# Minibinder mutations against Methylobacterium Btr

The binder covered a patch on the HTH-type transcriptional activator Btr from Methylobacterium, made up of a leucine- and alanine-bearing helix, the following loop and the arginine-rich C-terminus. All structures and binding outcomes here were computed, and none came from an assay.

Target sequence: MLERGGGGGALTSSQRVSVAPAHVRRAEEYIRAHLDSVLSLPHLAEKAGSSMRSLQEGFRQFRDSTISDFILAQRLDRWRALILASDPEAKVGDLALSVGLGHLGRAAAAYRDRFGEAPSQTLRQRRR

Starting binder, 78 residues: SNDVEIFRNWLREQRENAPDIVKLLDLKELKTYRKTVEKYYKKHFKGVPPSEKKEVEKIAKEVLKTIDKAIKEKEAAQ

Predicted starting complex, target first:
Amino acid sequence: MLERGGGGGALTSSQRVSVAPAHVRRAEEYIRAHLDSVLSLPHLAEKAGSSMRSLQEGFRQFRDSTISDFILAQRLDRWRALILASDPEAKVGDLALSVGLGHLGRAAAAYRDRFGEAPSQTLRQRRR
Amino acid sequence: SNDVEIFRNWLREQRENAPDIVKLLDLKELKTYRKTVEKYYKKHFKGVPPSEKKEVEKIAKEVLKTIDKAIKEKEAAQ
């Protein structure tokens, strides 16, 4: 994974994860385990053992992110990992669906914004 | 040949990327990743020039070791 190279990341991923409150960490674990599902704020708050407001504030404070942006980032990172791990005949669109990215055009634009190349370019570069 | 060179480059990329890739995959995806590496290796290894076979085999073993470690860790956590 090539995250954090250009994006104004956290000081370290390890430090932010270990200092985050338990409800933020529980929501993150749930999000990562259910990326292919609809992830609603009320349900996430319930799973995290928190109010919706407290969960939103926790993500802002400890992840410098909205929950929606965090979910998108997790989906994009997983999508890239699957592309990199895949055989040459894989289809990037099928992999996107598997991580909950249902609108391929918007997903590809977000991917390009995050990684500096299209998903198809990541796949082609792997074949060389 | 060109196919063999593509295979060798792909394998070197897996060595470089596998430590990060495995952190993002669940157990089923890790097992699929392992099968992908084995399948692609078996498909192309006979075509690797004899002088290069030892290096290619070493890299493949390193990649599979990285994946197998991640699988073991995921299974232990369940």

Each mutant was compared with the parent sequence, meaning the best design up to that point. Mutations always refer to the binder, and target residues are marked as such.

## Mutant 1

For the Ile21→Thr, Leu24→Lys, Leu25→Val variant, predicted binding deteriorated sharply. These residues, at the end of helix 1 and in the next loop, had covered target Ala81, Leu82, Leu84 and Ala85. The binder shifted to another pose, with Val25 against target Gln15, plausibly because the smaller or more polar side chains matched that nonpolar patch poorly.

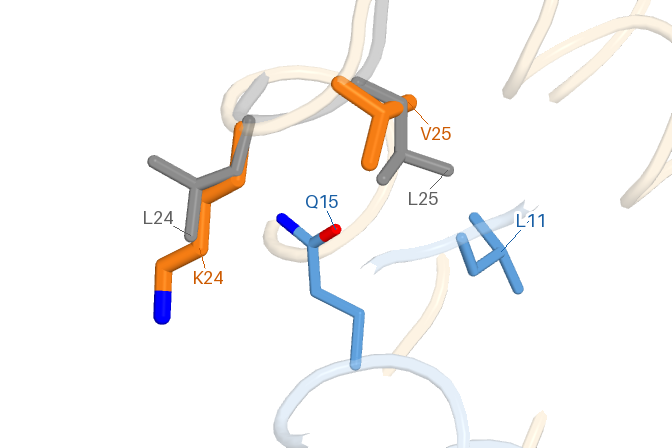
Leu24→Lys and Leu25→Val near target Leu11 and Gln15, with the old binder overlaid on the new pose (old side chains gray, new orange, target residues blue). Only one of the repeated predictions is pictured each time, with dashes for its possible hydrogen bonds; the text goes by what most predictions agree on, which may be fewer bonds.

## Mutant 2

In the Ile6→Val, Asn9→Gly, Leu24→Ile, Leu25→Phe variant, the modelled hold on the target was weaker. Val6 reached target Pro88 and Phe25 spread across target Ala81, Leu82 and Ala85. However, position 24 lost its backbone hydrogen bond to target Arg78, and binder Glu29 left target Leu82. Gly9 made no lasting contact and may have loosened helix 1.

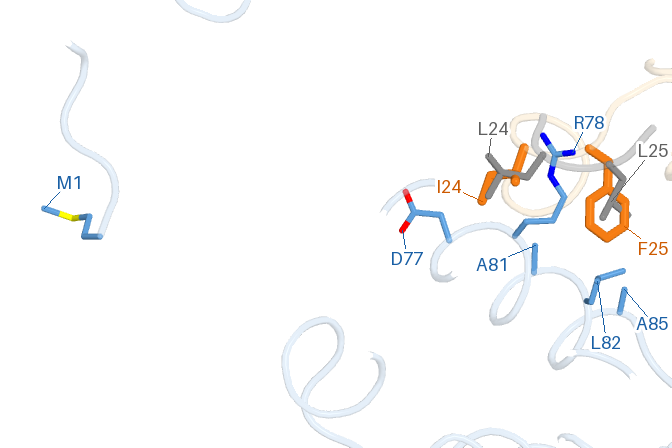
Leu24→Ile and Leu25→Phe beside target Arg78, Ala81, Leu82 and Ala85.

## Mutant 3

With Trp10→Gln, Glu13→Tyr and Asn17→Met in helix 1, the complex was predicted to weaken greatly. Tyr13 traded contact with target Arg126 for Leu84, Gln125 and a hydrogen bond to Arg80, while Gln10 and Met17 only grazed the target. Binder Lys39 gained a salt bridge to target Asp87, but binder Tyr40 lost target Pro88. These exchanges did not clearly explain so large a drop.

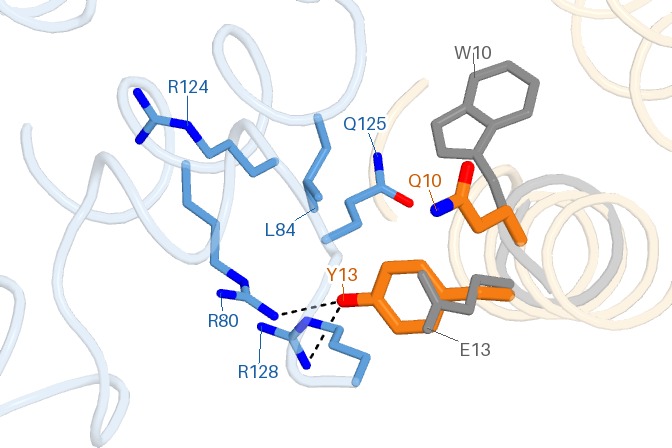
Trp10→Gln and Glu13→Tyr near target Arg80, Leu84 and Gln125, with the old binder overlaid on the new pose.

## Mutant 4

With Asp20→Val, Leu25→Ile, Asp26→Gln and Thr36→Met in place, the binder was expected to bind worse. Ile25 and Met36 kept their predecessors' contacts, and Val20 stayed clear of the interface. Neutral Gln26 hydrogen-bonded to the backbone of target Arg32 but could not form the loop's salt bridge to target Arg78. Binder Glu29 lost its bridge too, suggesting a cost from leaving that arginine unpaired.

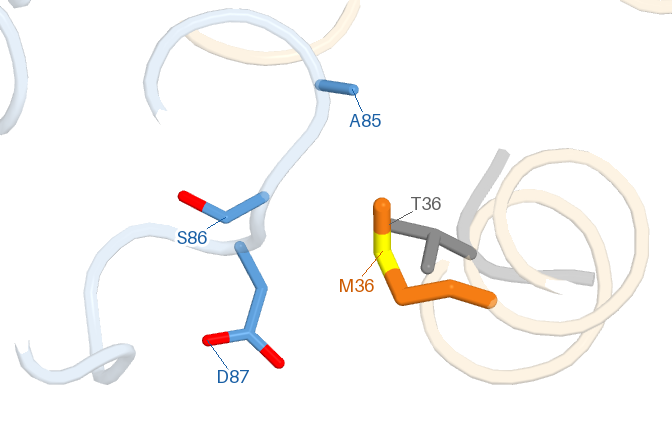
Thr36→Met beside target Ala85, Ser86 and Asp87.

## Mutant 5

The Asp20→Glu, Ile21→Tyr, Glu29→Asp mutant was predicted to bind far less avidly than the parent sequence. No reliable pose emerged. Ile21 had rested on target Leu84 and Ala85, where a bulky ring may not have fitted. Both acidic swaps kept their charge, though Asp29 had less reach than the glutamate that had paired with target Arg78.

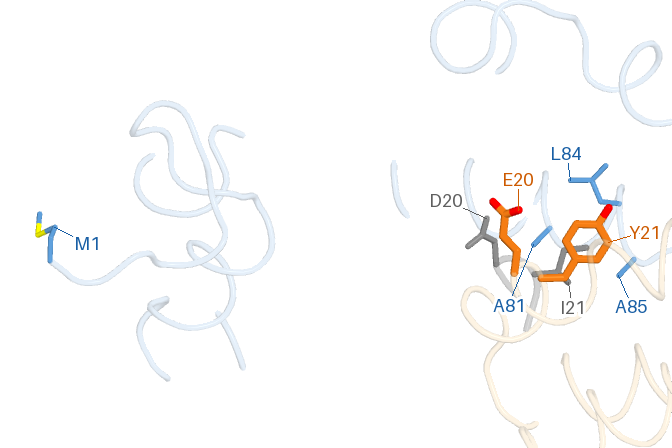
Ile21→Tyr and Asp20→Glu near target Ala81, Leu84 and Ala85.

## Mutant 6

Glu13→Ala, Asp20→Glu and Lys72→Ala were together predicted to be beneficial. Ala13 still touched target Arg126, Glu20 brushed target Arg80, and Ala72 in helix 3 made no contact. Binder Asn9 gained packing and a backbone hydrogen bond with target Arg127, perhaps because the small alanine let the target's tail approach helix 1. All three mutations entered the parent sequence.

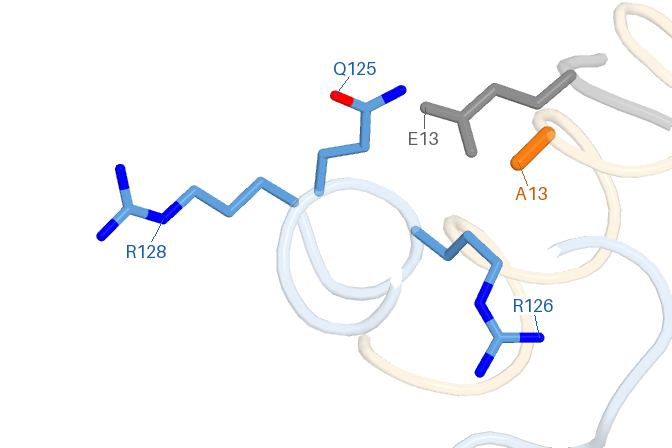
Glu13→Ala beside target Gln125, Arg126 and Arg128.

## Mutant 7

For the Asn9→Asp, Leu24→Gln, Tyr40→Asn variant, predicted binding deteriorated. Asp9 lost the hydrogen bonds to the backbone of target Arg127 and Arg128. Gln24 kept its contacts and added target Asp77. Asn40 in helix 2 hydrogen-bonded to target Asp87 but left Pro88, and binder Trp10 came off target Ser86 and Asp87. New polar contacts apparently did not repay these losses.

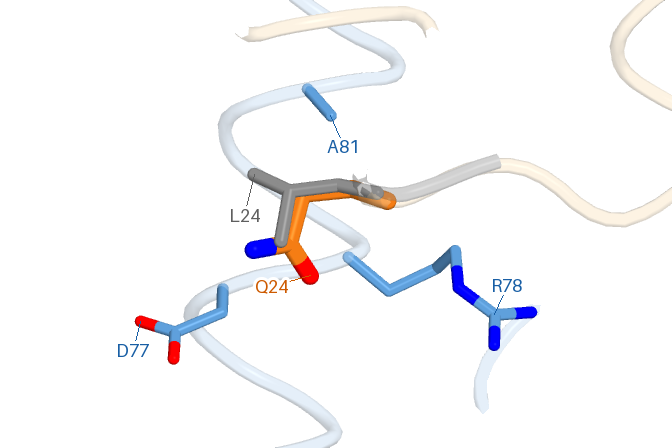
Leu24→Gln beside target Asp77, Arg78 and Ala81.

## Mutant 8

In the Asp3→Ala, Leu24→Tyr, Glu29→Asp, Tyr40→Arg variant, the modelled hold was stronger. Tyr24 lay against target Asp77 and preserved the backbone hydrogen bond to target Arg78. Arg40 covered target Asp87 and Pro88, bringing a potentially helpful positive charge near the aspartate. Ala3 made no contact.

Asp29 gave up the salt bridge to target Arg78, while binder Asp26 kept its own and added packing there. Binder Asn9 lost target Arg127. No single mutation could be credited, and all four were carried forward.

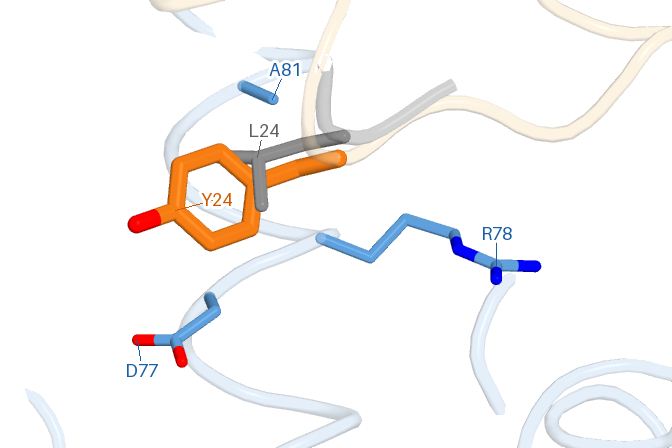
Leu24→Tyr beside target Asp77, Arg78 and Ala81.

## Mutant 9

With Ala13→Trp, Glu20→Gln and Asp26→Gln, the complex was predicted to weaken. Trp13 added contact with target Leu84, but binder Trp10 lost target Ser86 and binder Ile21 lost target Ala85, suggesting that helix 1 had been nudged aside. Gln20 made no contact, and Gln26 again forfeited the salt bridge to target Arg78.

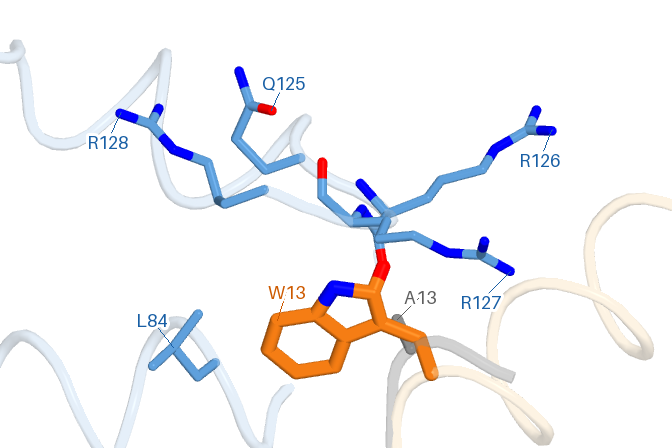
Ala13→Trp near target Leu84 and Arg126.

## Mutant 10

With Tyr24→Arg, Leu25→Asp, Asp26→Glu and Arg40→Tyr in place, expected binding was much worse. The pose could not be established. Asp25 put a charge where leucine had covered target Ala81 and Leu82, and Arg24 added a positive charge near target Arg78. Either could have disrupted the site.

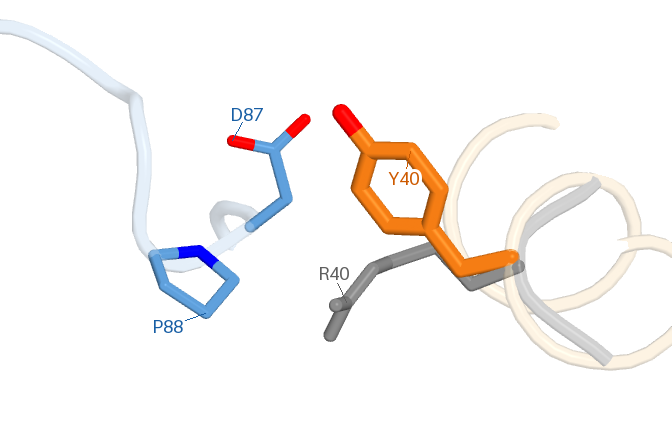
Arg40→Tyr near target Asp87 and Pro88, with the mutant overlaid on the earlier design's pose.

## Mutant 11

The Asn17→Trp, Tyr24→Thr, Leu25→Thr mutant was predicted to bind far less avidly than the parent sequence. The binder moved, and Trp17 settled on target Pro21, His23 and Phe62. The threonines made almost no contact and were probably too small and polar to replace the packing on target Asp77, Ala81 and Leu82.

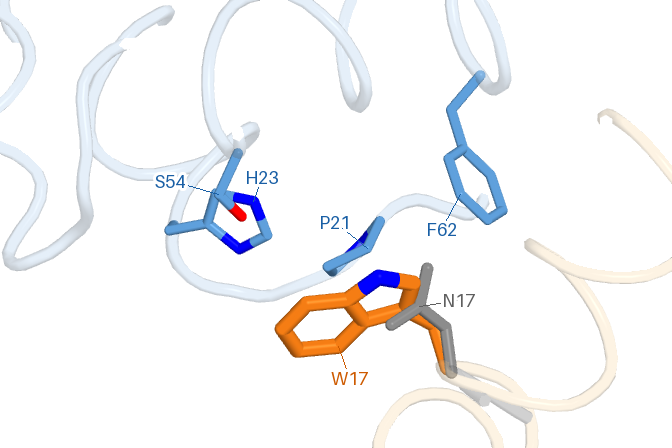
Asn17→Trp near target Pro21, His23 and Phe62, with the old binder overlaid on the new pose.

## Mutant 12

Glu16→Ser, Glu20→Met and Arg40→Val were together predicted to be roughly neutral. Ser16 stayed off the target, and Met20 only skimmed target Leu84. Val40 still covered target Asp87 and Pro88, so that packing did not require a charge. Binder Ile6 and Asn9 gained target Arg127, perhaps offsetting contacts lost by binder Trp10 and Asp26. The parent sequence was retained.

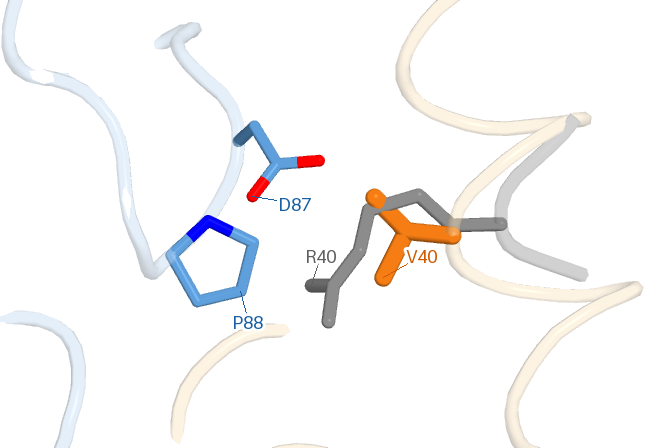
Arg40→Val beside target Asp87 and Pro88.

## Mutant 13

For the Ala13→Glu, Ile21→Leu, Tyr24→His, Lys28→Ala variant, predicted binding deteriorated severely. Glu13 and Leu21 kept the same partners, Ala28 had none, and His24 touched target Asp77 and Ala81. Position 24 lost its backbone hydrogen bond to target Arg78, and binder Trp10 left target Arg126. These modest changes left the size of the decline unexplained.

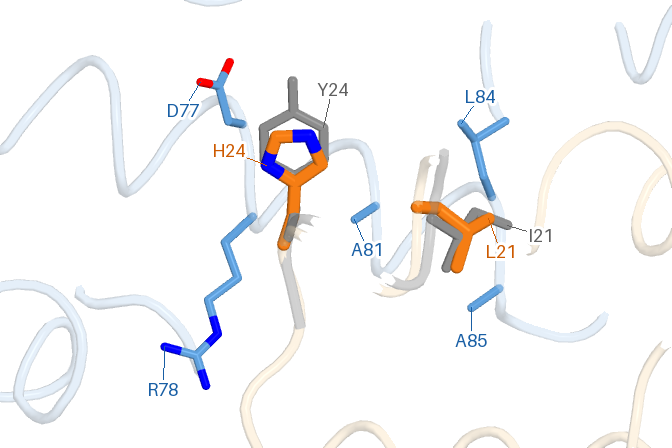
Ile21→Leu and Tyr24→His beside target Asp77, Arg78, Ala81, Leu84 and Ala85.

## Mutant 14

In the Trp10→Gln, Tyr24→His, Asp26→Glu, Arg40→Lys variant, the modelled hold was weaker. Trp10 had hydrogen-bonded to the backbone of target Ser86 and pressed against Pro88 and Arg126, whereas Gln10 touched only target Arg127. Lys40 left the target loop and sat near target Arg126, a probably repulsive pairing. His24 and Glu26 preserved their bonds to target Arg78.

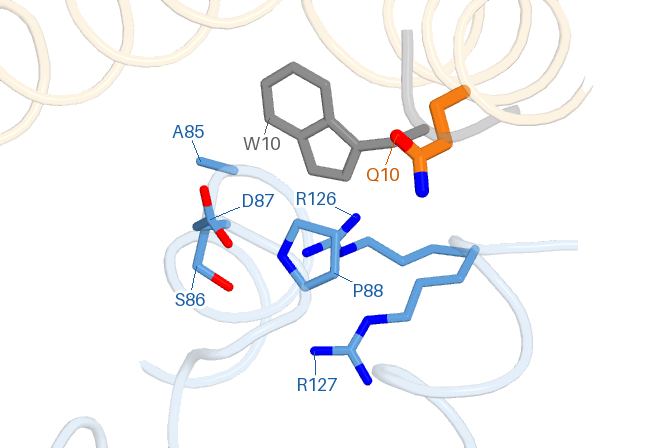
Trp10→Gln near target Ser86, Pro88, Arg126 and Arg127.

## Mutant 15

With Glu16→Leu, Tyr33→Asp and Arg40→Gln, the complex was predicted to weaken drastically. No dependable pose was found. Glu16 had been outside the interface, but Tyr33 in helix 2 had covered target Ala85, and Arg40 the target loop. Replacing an aromatic ring with a short acid beside that alanine was one plausible cause.

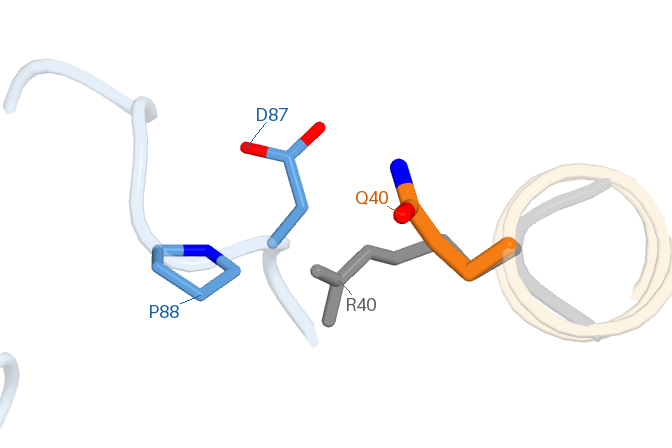
Arg40→Gln near target Asp87 and Pro88, with the mutant overlaid on the earlier design's pose.

## Mutant 16

With Ala13→Glu, Asn17→Ala, Leu25→Tyr and Arg40→Lys in place, expected binding was far worse. The placement was too uncertain to read contacts. Tyr25 may have fitted poorly against target Ala81 and Leu82, although Glu13 and Lys40 had each already appeared in a lower-ranked mutant.

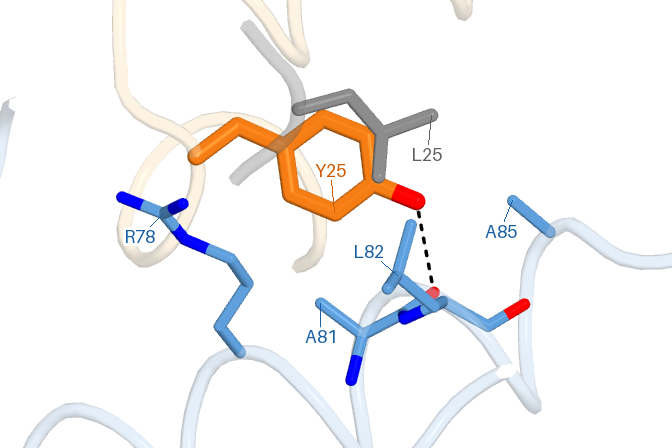
Leu25→Tyr near target Arg78, Ala81, Leu82 and Ala85.

## Mutant 17

The Asn2→Arg, Gln14→Asn, Asn17→Glu, Pro49→Ala mutant was predicted to bind more avidly than the parent sequence. Glu17 turned a glancing contact with target Arg126 into a salt bridge, and Arg2 hydrogen-bonded to the backbone of target Arg127. Binder Ile6 also reached that arginine, while binder Arg40 formed a salt bridge with target Asp87.

Together these gains seemed to outweigh some lost packing and the loss of Gln14's hydrogen bond to the backbone of target Leu84. Ala49, in a loop, made no contact. All four mutations were kept.

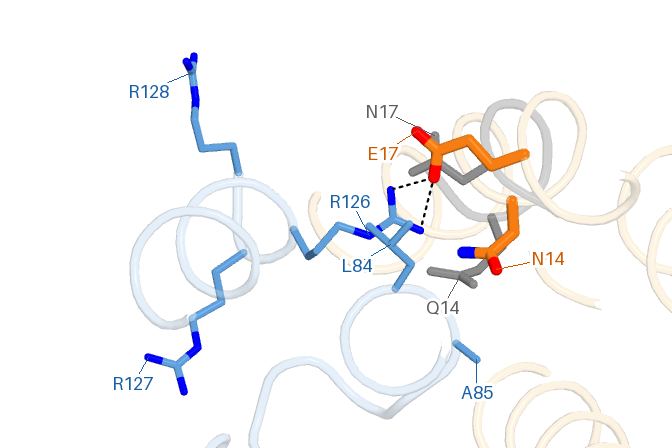
Gln14→Asn and Asn17→Glu near target Leu84, Ala85 and Arg126.

## Mutant 18

Arg2→Tyr, Ile6→Leu, Asn14→Val and Ile21→Met were together predicted to be highly detrimental. No trustworthy pose resulted. The mutations altered both helix 1's contacts with target Arg127 and its packing on target Ala81 and Leu84, so the cause could not be separated.

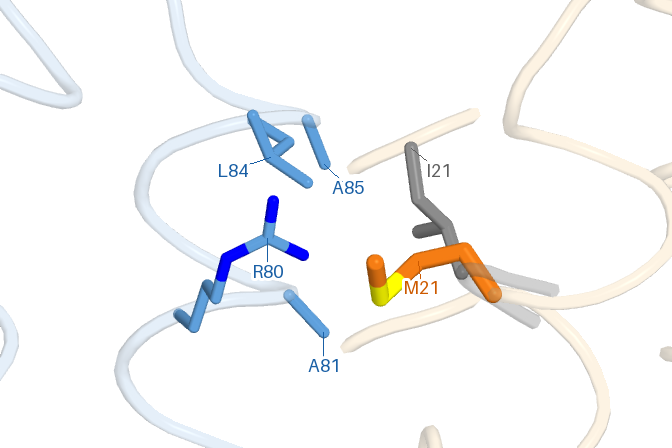
Ile21→Met near target Ala81, Leu84 and Ala85, with the mutant overlaid on the earlier design's pose.

## Mutant 19

For the Trp10→Leu, Tyr33→Lys, Thr36→Asn variant, predicted binding deteriorated steeply. The pose was again unresolved. Leucine lacked tryptophan's broad ring and hydrogen-bond donor, which had suited target Pro88 and Ser86. Lys33 put a charge near target Ala85, and Asn36 changed the residue facing target Ser86. Any of these may have contributed.

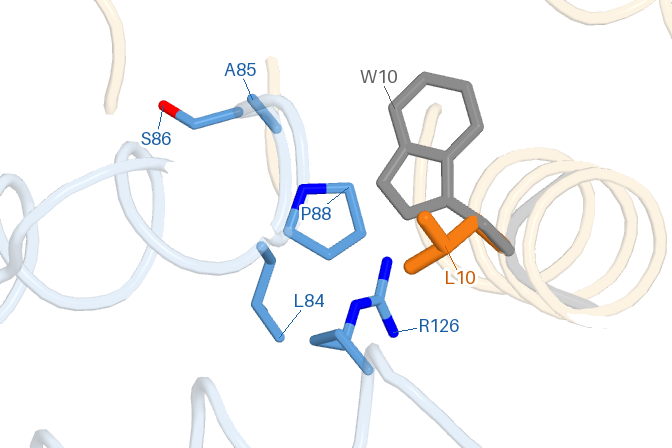
Trp10→Leu near target Ser86 and Pro88, with the mutant overlaid on the earlier design's pose.

## Final design

The best design was mutant 17, which also carried the mutations of mutants 6 and 8. Its predicted binding was far better than that of the starting binder, and its interface was modelled with confidence.

Final sequence: SRAVEIFRNWLRANREEAPEIVKYLDLKDLKTYRKTVEKRYKKHFKGVAPSEKKEVEKIAKEVLKTIDKAIAEKEAAQ

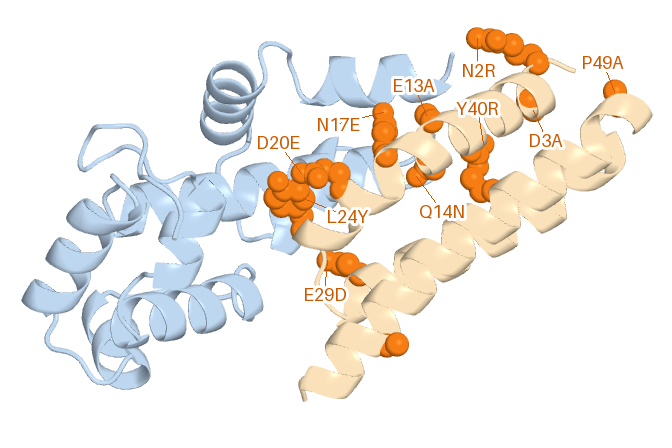
The final complex, with the target pale blue, the binder pale orange and side chains that differ from the start as orange spheres.

## What the target wants from a binder

Mutations always came in groups, so preferences at single positions were inferred. The predictions favored nonpolar packing on target Ala81, Leu82, Leu84 and Ala85, supplied by binder Ile21, Leu25 and Tyr33. Every mutant that replaced one of these fared worse, even with similar side chains. Binder Tyr24 extended the packing to target Asp77, and binder Asp29 touched target Leu82.

Around that patch, the predictions favored complementary charges: binder Asp26 for target Arg78, binder Glu17 for target Arg126, and binder Arg40 for target Asp87, although a mutant with Val40 held level. Binder Trp10 and Thr36 engaged the target's Ser86–Pro88 loop. Along the target's tail, binder Arg2 and Asn9 supplied hydrogen bonds to the backbone, and binder Ile6 added packing.

The predictions argued against polar or charged side chains at binder positions 21 and 25, a charge at 33, anything larger than alanine at 13, and replacing Trp10 or Asp26.